# Building a helical minibinder against bacterial initiation factor IF-1

The target is translation initiation factor IF-1 from Bacteria, a small protein that binds the small ribosomal subunit as protein synthesis begins. The binder is an 87-residue minibinder made mostly of helices, and its first two helices face the target.

Target sequence: MSKEELIEMRGKVDEVLPDSRYRVTLENGHQLVAYTGGKMRRHNIRVIAGDAVSLELSPYDLTKGRITFRHIAGRPPISPRR

Starting binder sequence: DRRERLIRIFERFLEAIEKTDDPEKIIDRANIGEMVLEQYGPKKALEKFKRAKRAIEESPKSPEERPEKIRELFREILRVLEEEAAQ

Folding the sequences together gives this model.
Amino acid sequence: MSKEELIEMRGKVDEVLPDSRYRVTLENGHQLVAYTGGKMRRHNIRVIAGDAVSLELSPYDLTKGRITFRHIAGRPPISPRR
Amino acid sequence: DRRERLIRIFERFLEAIEKTDDPEKIIDRANIGEMVLEQYGPKKALEKFKRAKRAIEESPKSPEERPEKIRELFREILRVLEEEAAQ
């Protein structure tokens, strides 16, 4: 409903499921079923097992999430390590 | 305000765990609450939450006590967050 109560998290895709759903494990080990948002579907953003993703969760149902961003392998690092 | 958002998230979590004794629903909210405090919360609240949560989880006591102890933990964290917001 209101956008202010959504919880932004990061996780890793464990498994691609039917119907554009994905099993995702958060950094603390919490597992949920996620789905892609309309923007990602409209832009044909493909998500595969092993991808790092950003999600939005509702406090009302922590078993489901909406993938809002896929982190792309090979993306330039924010800050190089020496 | 970030503090207000934390208060609202924790209020919603407490509301949910006051309505159920389902251990999975309670522990899910405790684990996610810890992550929320790691990302957005004051360090003092995070450390208090982590220590109390660990003590509850490591207790050999009856599982029946854990739901109420976790509810009390959420109430305490809300008190801390609200106190700092009132300054």

The site on the target combines two kinds of surface. Near the start of the chain lie charged residues, Lys3, Glu4, Glu5 and Glu8, interleaved with the greasy residues Leu6, Ile7 and Met9. Around them sit Leu26, Glu27, Asn28 and His30, and a loop running through Pro59, Tyr60, Asp61 and Leu62. A binder therefore meets negative charge, oily patches and an exposed aromatic ring within a small area.

Every structure and every effect below is computed, and none has been tested by experiment. The starting design is the first reference, and each trial is compared with the reference of the moment.

## Trial 1: Ile9→Asn/Asp28→Gln

Binder Ile9, on helix 1, rests against target Ile7, one greasy side chain on another. Binder Asp28, on helix 2, lies against target His30. The double mutation puts a polar amide at each position.

Ile9→Asn/Asp28→Gln — predicted call: far worse. The reference stays as it was. The model gives no dependable placement for either new side chain. A likely reason is that asparagine offers target Ile7 a polar group where it had a hydrophobic partner, though the two mutations cannot be separated.

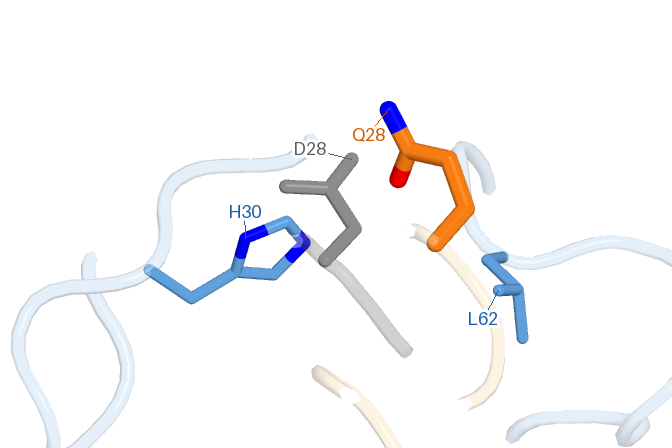
Close-up of Asp28→Gln, with the old side chain in gray, the new one in orange, and target residues His30 and Leu62 in blue. Each close-up shows one of several predicted models, with close polar atoms joined by dashes; the discussion ignores those that don't recur across predictions.

## Trial 2: Phe13→Ile/Arg29→Asn

Binder Phe13, on helix 1, packs against target Ile7, Pro59 and Leu62. Binder Arg29, on helix 2, uses its side chain to hydrogen-bond to the backbone of target Pro59 and also lies on target Leu62. Isoleucine keeps the first position greasy but removes the ring; asparagine keeps the second polar but is much shorter.

In this model, Phe13→Ile/Arg29→Asn appears to leave the binder much worse at binding the target, and the reference is kept. The new contacts cannot be read with confidence. Both replacements are smaller than the originals, so lost reach and contact area are a plausible cause.

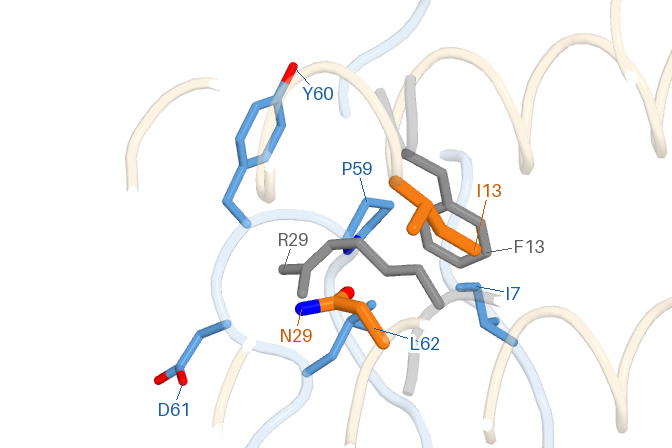
Close-up of Arg29→Asn and Phe13→Ile, with target residues Ile7, Pro59, Tyr60, Asp61 and Leu62.

## Trial 3: Phe13→Val/Val36→Ala

Phe13 changes again, this time to the still smaller valine. It comes with a trim at binder Val36, on helix 2, which makes only marginal contact with target Ile7 and Met9.

Engineered into the running best, the Phe13→Val/Val36→Ala mutation is predicted to loosen binding to the target by a wide margin. It is not carried forward, and the model leaves both new side chains uncertain. Each change removes hydrophobic bulk facing target Ile7, which probably contributes; Phe13 had the larger contact to lose.

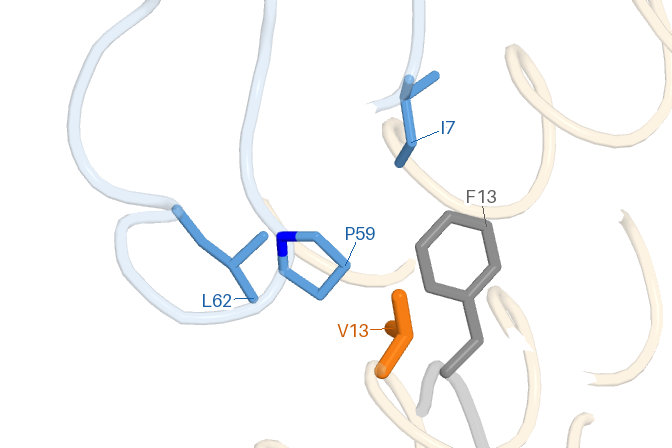
Close-up of Phe13→Val, with target residues Ile7, Pro59 and Leu62.

## Trial 4: Arg5→His/Arg29→Tyr

Binder Arg5, near the start of helix 1, only grazes target Glu4 and Leu6. Arg29 still holds the target's Pro59 backbone and covers Leu62. Here one arginine becomes histidine and the other tyrosine, which is aromatic but can still hydrogen-bond.

Arg5→His/Arg29→Tyr — predicted call: no difference. The reference is unchanged. In the modelled complex, His5 hydrogen-bonds to target Glu5, while Tyr29 keeps the hydrogen bond to the Pro59 backbone and packs on both Pro59 and Leu62. Binder Phe13, however, gives up its contact with target Leu62. Gains and losses of this kind may roughly cancel.

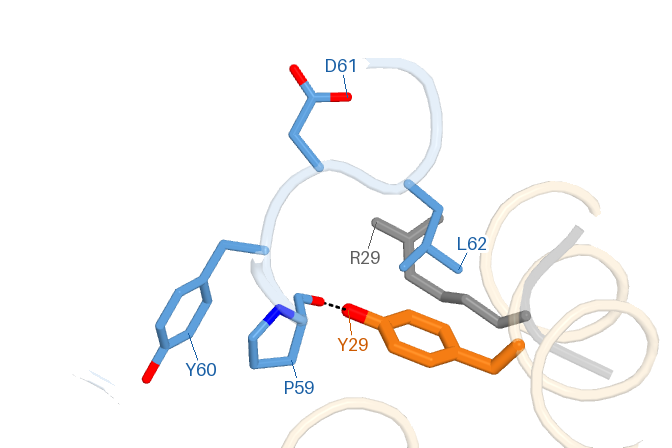
Close-up of Arg29→Tyr, with target residues Pro59, Tyr60, Asp61 and Leu62.

## Trial 5: Ile17→Val/Glu34→Leu/Lys53→Arg

These three binder residues, on helices 1, 2 and 3 in turn, make no steady contact with the target. The mutations shave a greasy side chain, replace a charge with a greasy group, and exchange one positive residue for another.

In this model, Ile17→Val/Glu34→Leu/Lys53→Arg appears to leave the binder worse at binding the target, so the reference remains. No reliable new contacts emerge, and the old ones offer no explanation, since none of the three positions touched the target.

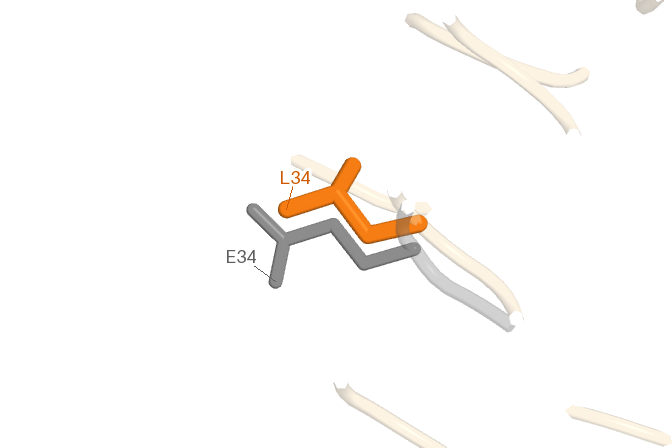
Close-up of Glu34→Leu, where no target residue is close enough to be drawn.

## Trial 6: Arg29→Leu/Ile32→Ala

Arg29, with its hydrogen bond to the target's Pro59 backbone, now becomes leucine. Binder Ile32, one turn further along helix 2, packs on target His30 and Leu62 and is cut back to alanine.

Engineered into the running best, the Arg29→Leu/Ile32→Ala mutation is predicted to loosen binding to the target, and it is dropped. The interface around the new residues is not resolved with confidence. Leucine cannot form the side-chain hydrogen bond that arginine made, and alanine has little surface to offer Leu62; either loss, or both, could account for the result.

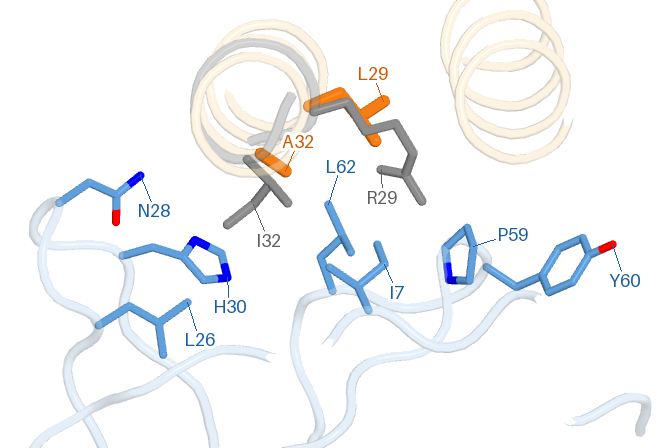
Close-up of Arg29→Leu and Ile32→Ala, with the variant laid onto the earlier design's pose and target residues Ile7, Leu26, Asn28, His30, Pro59, Tyr60 and Leu62.

## Trial 7: Asp28→Glu/Ile32→Val

This pair is gentler. Asp28, against target His30, keeps its negative charge but gains length. Ile32, against target His30 and Leu62, stays greasy but loses a little bulk.

Asp28→Glu/Ile32→Val — predicted call: worse. The reference holds. The model does not settle the new contacts. Since charge and greasiness are both preserved, the likelier issue is size, at one position or both.

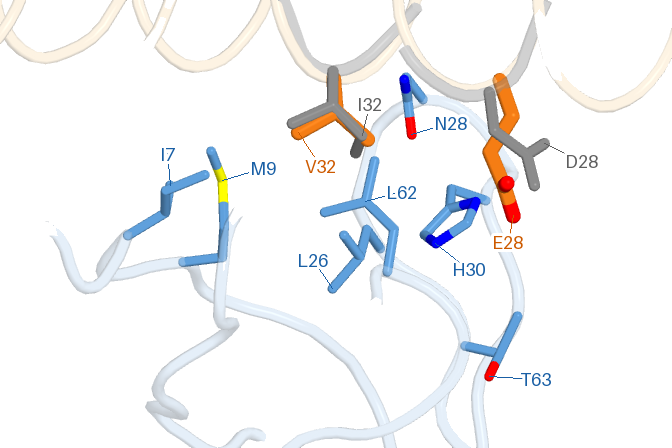
Close-up of Ile32→Val and Asp28→Glu, with target residues Ile7, Met9, Leu26, Asn28, His30, Leu62 and Thr63.

## Trial 8: Arg5→Gln/Asn31→Met

Arg5, with its slight contact to target Glu4 and Leu6, becomes the uncharged glutamine. Binder Asn31, on helix 2, forms a hydrogen bond to target Asn28 through its own backbone rather than its side chain, and it becomes methionine.

In this model, Arg5→Gln/Asn31→Met appears to leave the binder worse at binding the target, and the reference stands. The new contacts are not trustworthy enough to describe. Losing a positive charge beside an acidic stretch of the target may matter, but the effect of methionine is not separated from it.

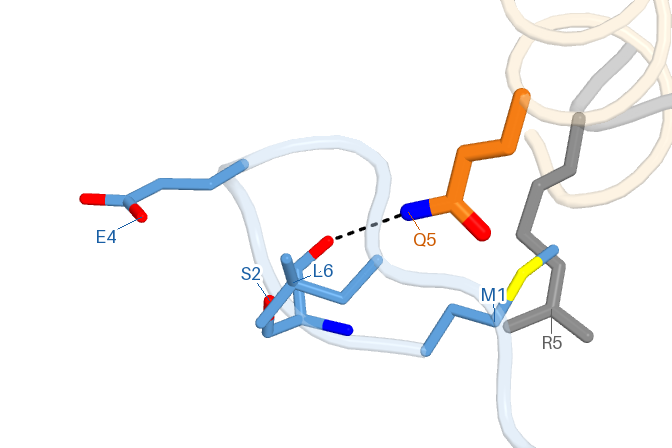
Close-up of Arg5→Gln, with target residues Met1, Ser2, Glu4 and Leu6.

## Trial 9: Arg12→Glu/Met35→Asn

Binder Arg12, on helix 1, packs on target Glu5, Pro59 and Tyr60 and hydrogen-bonds to Tyr60. Binder Met35, on helix 2, spreads over target Met9, Leu26, Glu27 and Asn28. The mutations reverse the charge at the first and put a short polar group at the second.

Engineered into the running best, the Arg12→Glu/Met35→Asn mutation is predicted to loosen binding to the target; the reference is retained. The model offers no firm view of the altered side chains. Glutamate facing target Glu5 sets like charges against each other, a probable cost, and the loss of methionine's greasy surface may add to it.

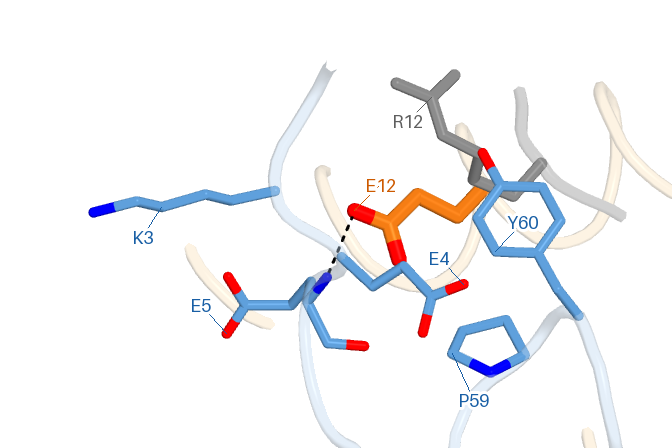
Close-up of Arg12→Glu, with target residues Lys3, Glu4, Glu5, Pro59 and Tyr60.

## Trial 10: Arg8→Glu/Phe13→Gln

Binder Arg8, on helix 1, packs on target Glu5 and forms a salt bridge with it. Phe13 again starts from its contacts with target Ile7, Pro59 and Leu62. One mutation reverses a charge, and the other replaces an aromatic ring with a polar amide.

Arg8→Glu/Phe13→Gln — predicted call: far worse. The reference does not change, and neither new side chain has a reliable modelled position. The simplest inference is that a salt bridge turns into repulsion while a greasy contact loses its hydrophobic partner, with the shares unknown.

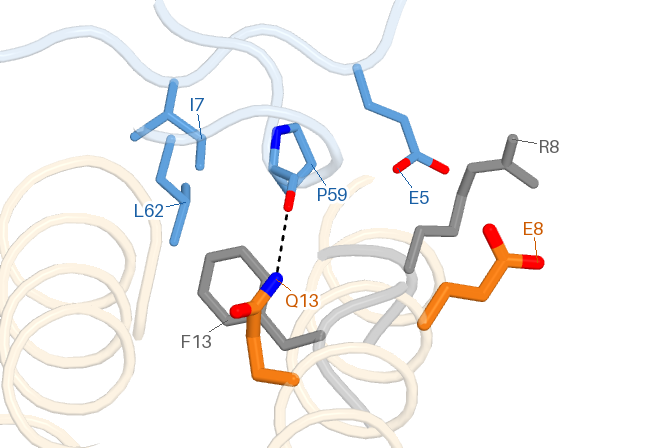
Close-up of Phe13→Gln and Arg8→Glu, with target residues Glu5, Ile7, Pro59 and Leu62.

## Trial 11: Arg5→Phe/Arg29→Met

Both binder arginines change once more, now to greasy residues. Arg5 has its marginal contact with target Glu4 and Leu6; Arg29 has its hydrogen bond to the Pro59 backbone and its packing on Leu62.

In this model, Arg5→Phe/Arg29→Met appears to leave the binder far worse at binding the target, and the mutation is set aside. The new contacts remain unclear. Two positive charges disappear next to an acidic target, and methionine cannot replace arginine's side-chain hydrogen bond, so lost polar interactions are a reasonable suspect.

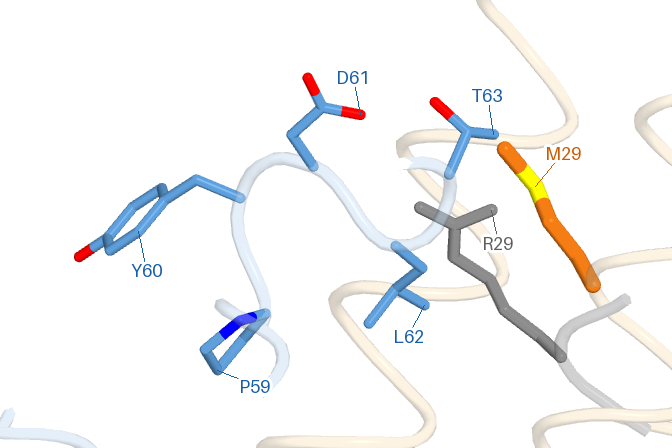
Close-up of Arg29→Met, with target residues Pro59, Tyr60, Asp61, Leu62 and Thr63.

## Trial 12: Leu6→Ala/Ala30→Leu

Binder Leu6, on helix 1, and Ala30, on helix 2, have no steady contact with the target. The pair shrinks one side chain and enlarges the other.

Engineered into the running best, the Leu6→Ala/Ala30→Leu mutation is predicted to tighten binding to the target. It becomes the new reference. Neither new residue touches the target steadily, so the contacts do not explain the gain.

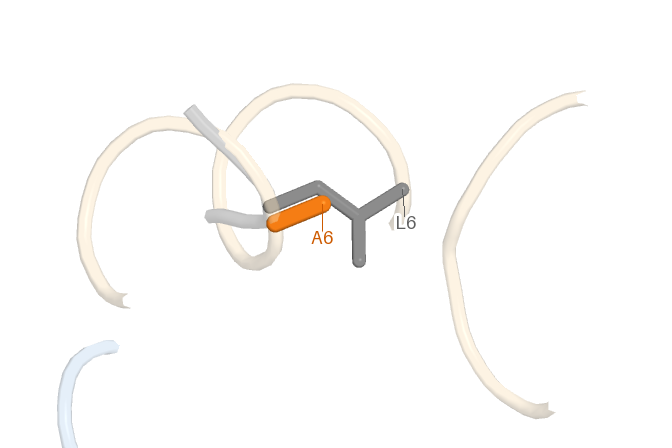
Close-up of Leu6→Ala, where no target residue is close enough to be drawn.

## Trial 13: Arg3→Met/Ala16→Val

Binder Arg3 and Ala16, both on helix 1, also lack steady target contacts in the reference. Arginine gives way to methionine, and alanine to the slightly larger valine.

Arg3→Met/Ala16→Val — predicted call: better. Both mutations are carried forward in the new reference. Met3 still makes no steady contact, but Val16 now packs on target Tyr60. That added hydrophobic contact may help, though the trial does not isolate it from the change at position 3.

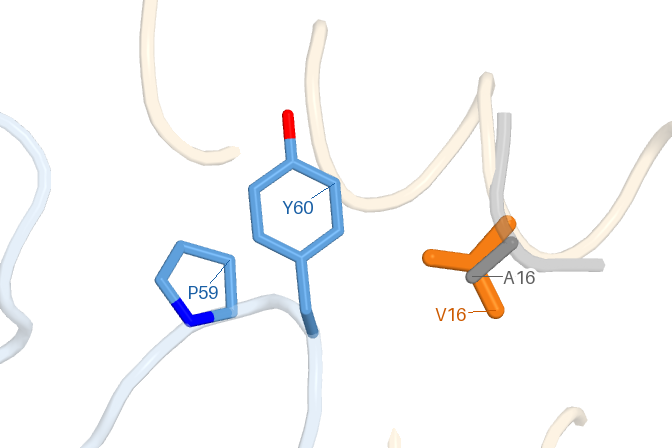
Close-up of Ala16→Val, with target residues Pro59 and Tyr60.

## Trial 14: Arg12→Leu/Glu15→Arg

In this reference, binder Arg12 forms a salt bridge with target Glu5, packs on Pro59 and Tyr60, and hydrogen-bonds to Tyr60. Binder Glu15, one turn along helix 1, also hydrogen-bonds to target Tyr60. The mutations make the first residue greasy and reverse the charge of the second.

In this model, Arg12→Leu/Glu15→Arg appears to leave the binder worse at binding the target, so the reference stays in place. Leu12 keeps the packing on Pro59 and Tyr60 but none of the polar contacts, and Arg15 has no steady contact. Binder Arg8 picks up a salt bridge with target Glu5, which evidently does not make up the predicted loss. The missing hydrogen bonds to Tyr60 are a likely part of it.

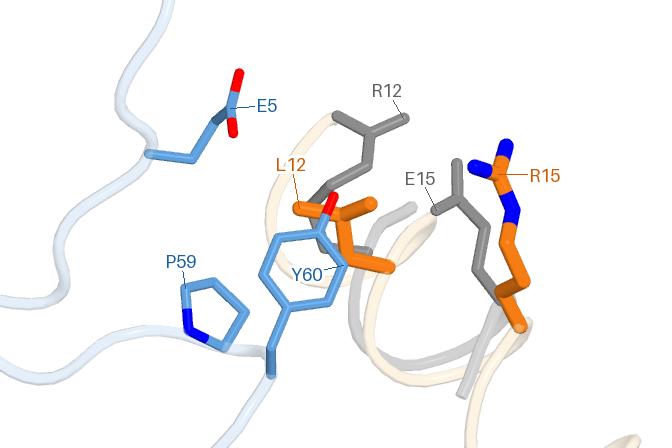
Close-up of Arg12→Leu and Glu15→Arg, with target residues Glu5, Pro59 and Tyr60.

## Trial 15: Glu15→Trp/Arg29→Lys/Val36→Ile

Glu15 starts from its hydrogen bond to target Tyr60. Arg29 now hydrogen-bonds to the backbones of both target Pro59 and Tyr60 while packing on Leu62. Val36 grazes target Ile7 and Met9. The changes bring in a large aromatic residue, a different positive residue, and a slightly bulkier greasy one.

Engineered into the running best, the Glu15→Trp/Arg29→Lys/Val36→Ile mutation is predicted to loosen binding to the target severely. The reference is untouched, and the model is unsure of all three new side chains. Tryptophan's bulk in place of a small acidic partner for Tyr60 may be one problem, but three changes at once leave the cause open.

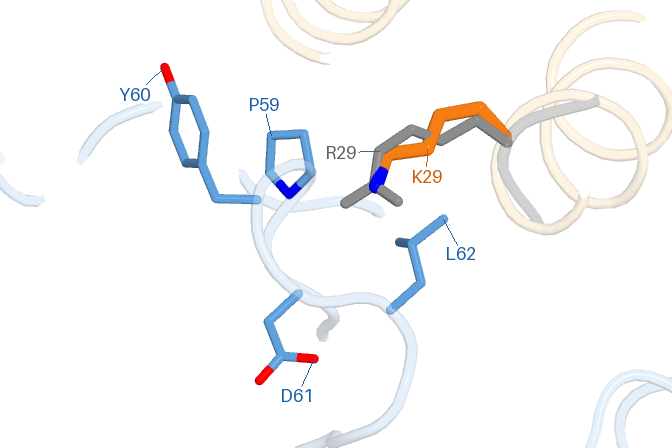
Close-up of Arg29→Lys, with target residues Pro59, Tyr60, Asp61 and Leu62.

## Trial 16: Ile9→Gly/Ile32→Ser

Two greasy contacts change together: binder Ile9 against target Ile7, and binder Ile32 against target His30 and Leu62. Glycine has no side chain to speak of, and serine is small and polar.

Ile9→Gly/Ile32→Ser — predicted call: far worse. The reference survives. No credible new contacts can be assigned. Removing hydrophobic surface from both helices is the probable reason.

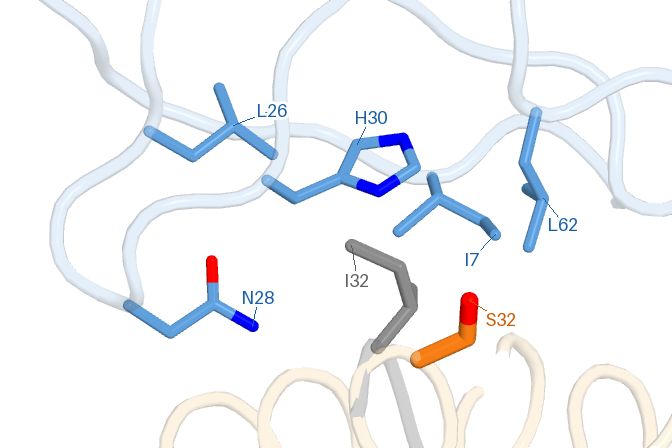
Close-up of Ile32→Ser, with the variant laid onto the earlier design's pose and target residues Ile7, Leu26, Asn28, His30 and Leu62.

## Trial 17: Glu4→Arg/Lys61→Leu

Binder Glu4 sits near the start of helix 1, and Lys61 lies in a loop; neither steadily touches the target. The first goes from negative to positive, and the second from charged to greasy.

In this model, Glu4→Arg/Lys61→Leu appears to leave the binder better at binding the target, and it becomes the new reference. Neither replacement gains a steady contact. A positive charge near an acidic target could help at a distance, but that is only a possibility.

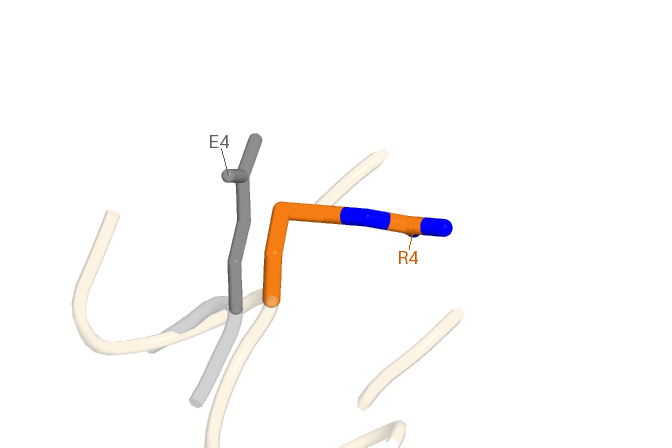
Close-up of Glu4→Arg, where no target residue is close enough to be drawn.

## Trial 18: Asp1→Ser/Glu24→Lys/Pro67→Lys

Three more binder positions away from steady target contact change: Asp1 in the leading loop, Glu24 on helix 2 and Pro67 on helix 4. Together they remove two negative charges and add two positive ones.

Engineered into the running best, the Asp1→Ser/Glu24→Lys/Pro67→Lys mutation is predicted to tighten binding to the target, and all three changes enter the reference. None of them forms a steady contact. The shift toward positive charge may suit this acidic site, but the contacts cannot confirm it.

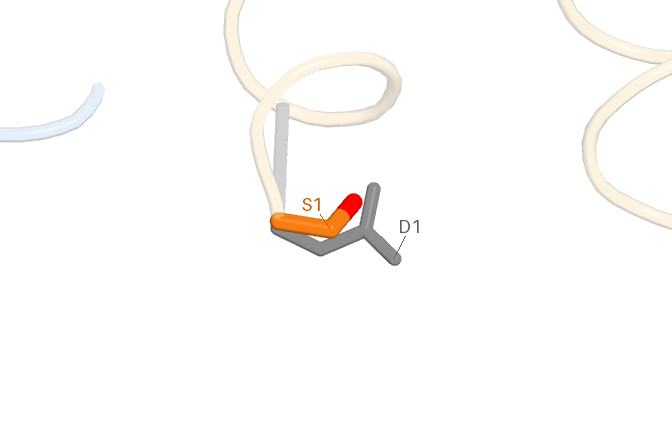
Close-up of Asp1→Ser, where no target residue is close enough to be drawn.

## Trial 19: Lys48→Ala/Leu81→Met

Binder Lys48, on helix 3, and Leu81, on helix 4, are both without steady target contacts. One loses its charge and length; the other exchanges one greasy side chain for another.

Lys48→Ala/Leu81→Met — predicted call: no difference. The reference is kept. The new residues do not touch the target steadily, although binder Val36 loses its packing on target Ile7. That small loss has no visible effect on the predicted outcome.

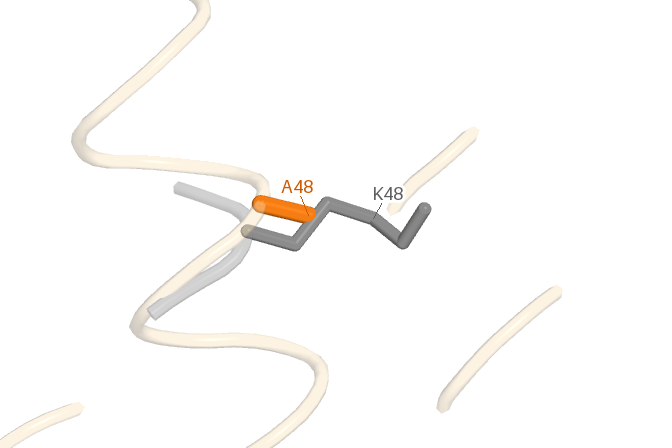
Close-up of Lys48→Ala, where no target residue is close enough to be drawn.

## The final design

The overall best is the reference set by Asp1→Ser/Glu24→Lys/Pro67→Lys, which also carries the mutations accepted before it. It is predicted to bind far better than the starting design, through a confidently modelled interface.

Final binder sequence: SRMRRAIRIFERFLEVIEKTDDPKKIIDRLNIGEMVLEQYGPKKALEKFKRAKRAIEESPLSPEERKEKIRELFREILRVLEEEAAQ

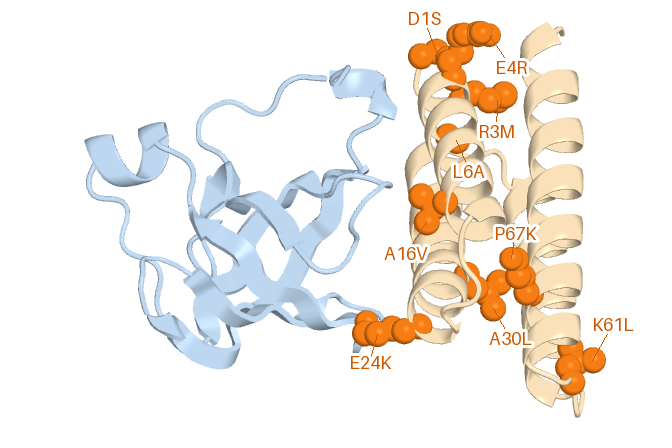
The whole final complex, with the target in pale blue, the binder in pale orange, and the side chains that differ from the start as orange spheres.

## What this target wants from a binder

The predictions favor a greasy core on two helices. On helix 1, Ile9 packs on target Glu5 and Ile7, and Phe13 on Ile7, Pro59 and Leu62. On helix 2, Ile32 covers Ile7, His30 and Leu62, while Met35 reaches Met9 and Asn28. Every smaller or polar replacement tried at these positions came out worse, always beside another mutation. Phe13 looks the most demanding: isoleucine, valine and glutamine all appeared in trials with large predicted losses.

Around that core, positive side chains suit the target's acidic stretch. In the final model Arg5 bridges to Glu8, Arg8 to Glu4 and Arg12 to Glu5, and Arg12 also hydrogen-bonds to Tyr60. Negative residues at positions 8 and 12 are best avoided, as is a purely greasy one at 12, with the caution that each was tried in company. Position 5 is less settled, since histidine was tolerated alongside Tyr29.

Position 29 needs a side chain that can both hydrogen-bond to the Pro59 backbone and lie on Leu62. Arginine does so, and tyrosine seems an acceptable substitute. Asparagine, leucine, methionine and lysine all sat in losing combinations, so neither greasiness nor positive charge alone looks sufficient.

At Tyr60, the predictions favor keeping Glu15 for its hydrogen bond and Val16 for its packing. Asp28 beside His30 is also worth keeping, though its replacements were never tested alone. Finally, several predicted gains came from residues that never touch the target. Those positions deserve exploration, but their benefit is unexplained, and the losing trial at Ile17, Glu34 and Lys53 shows that distance from the interface does not make a change harmless.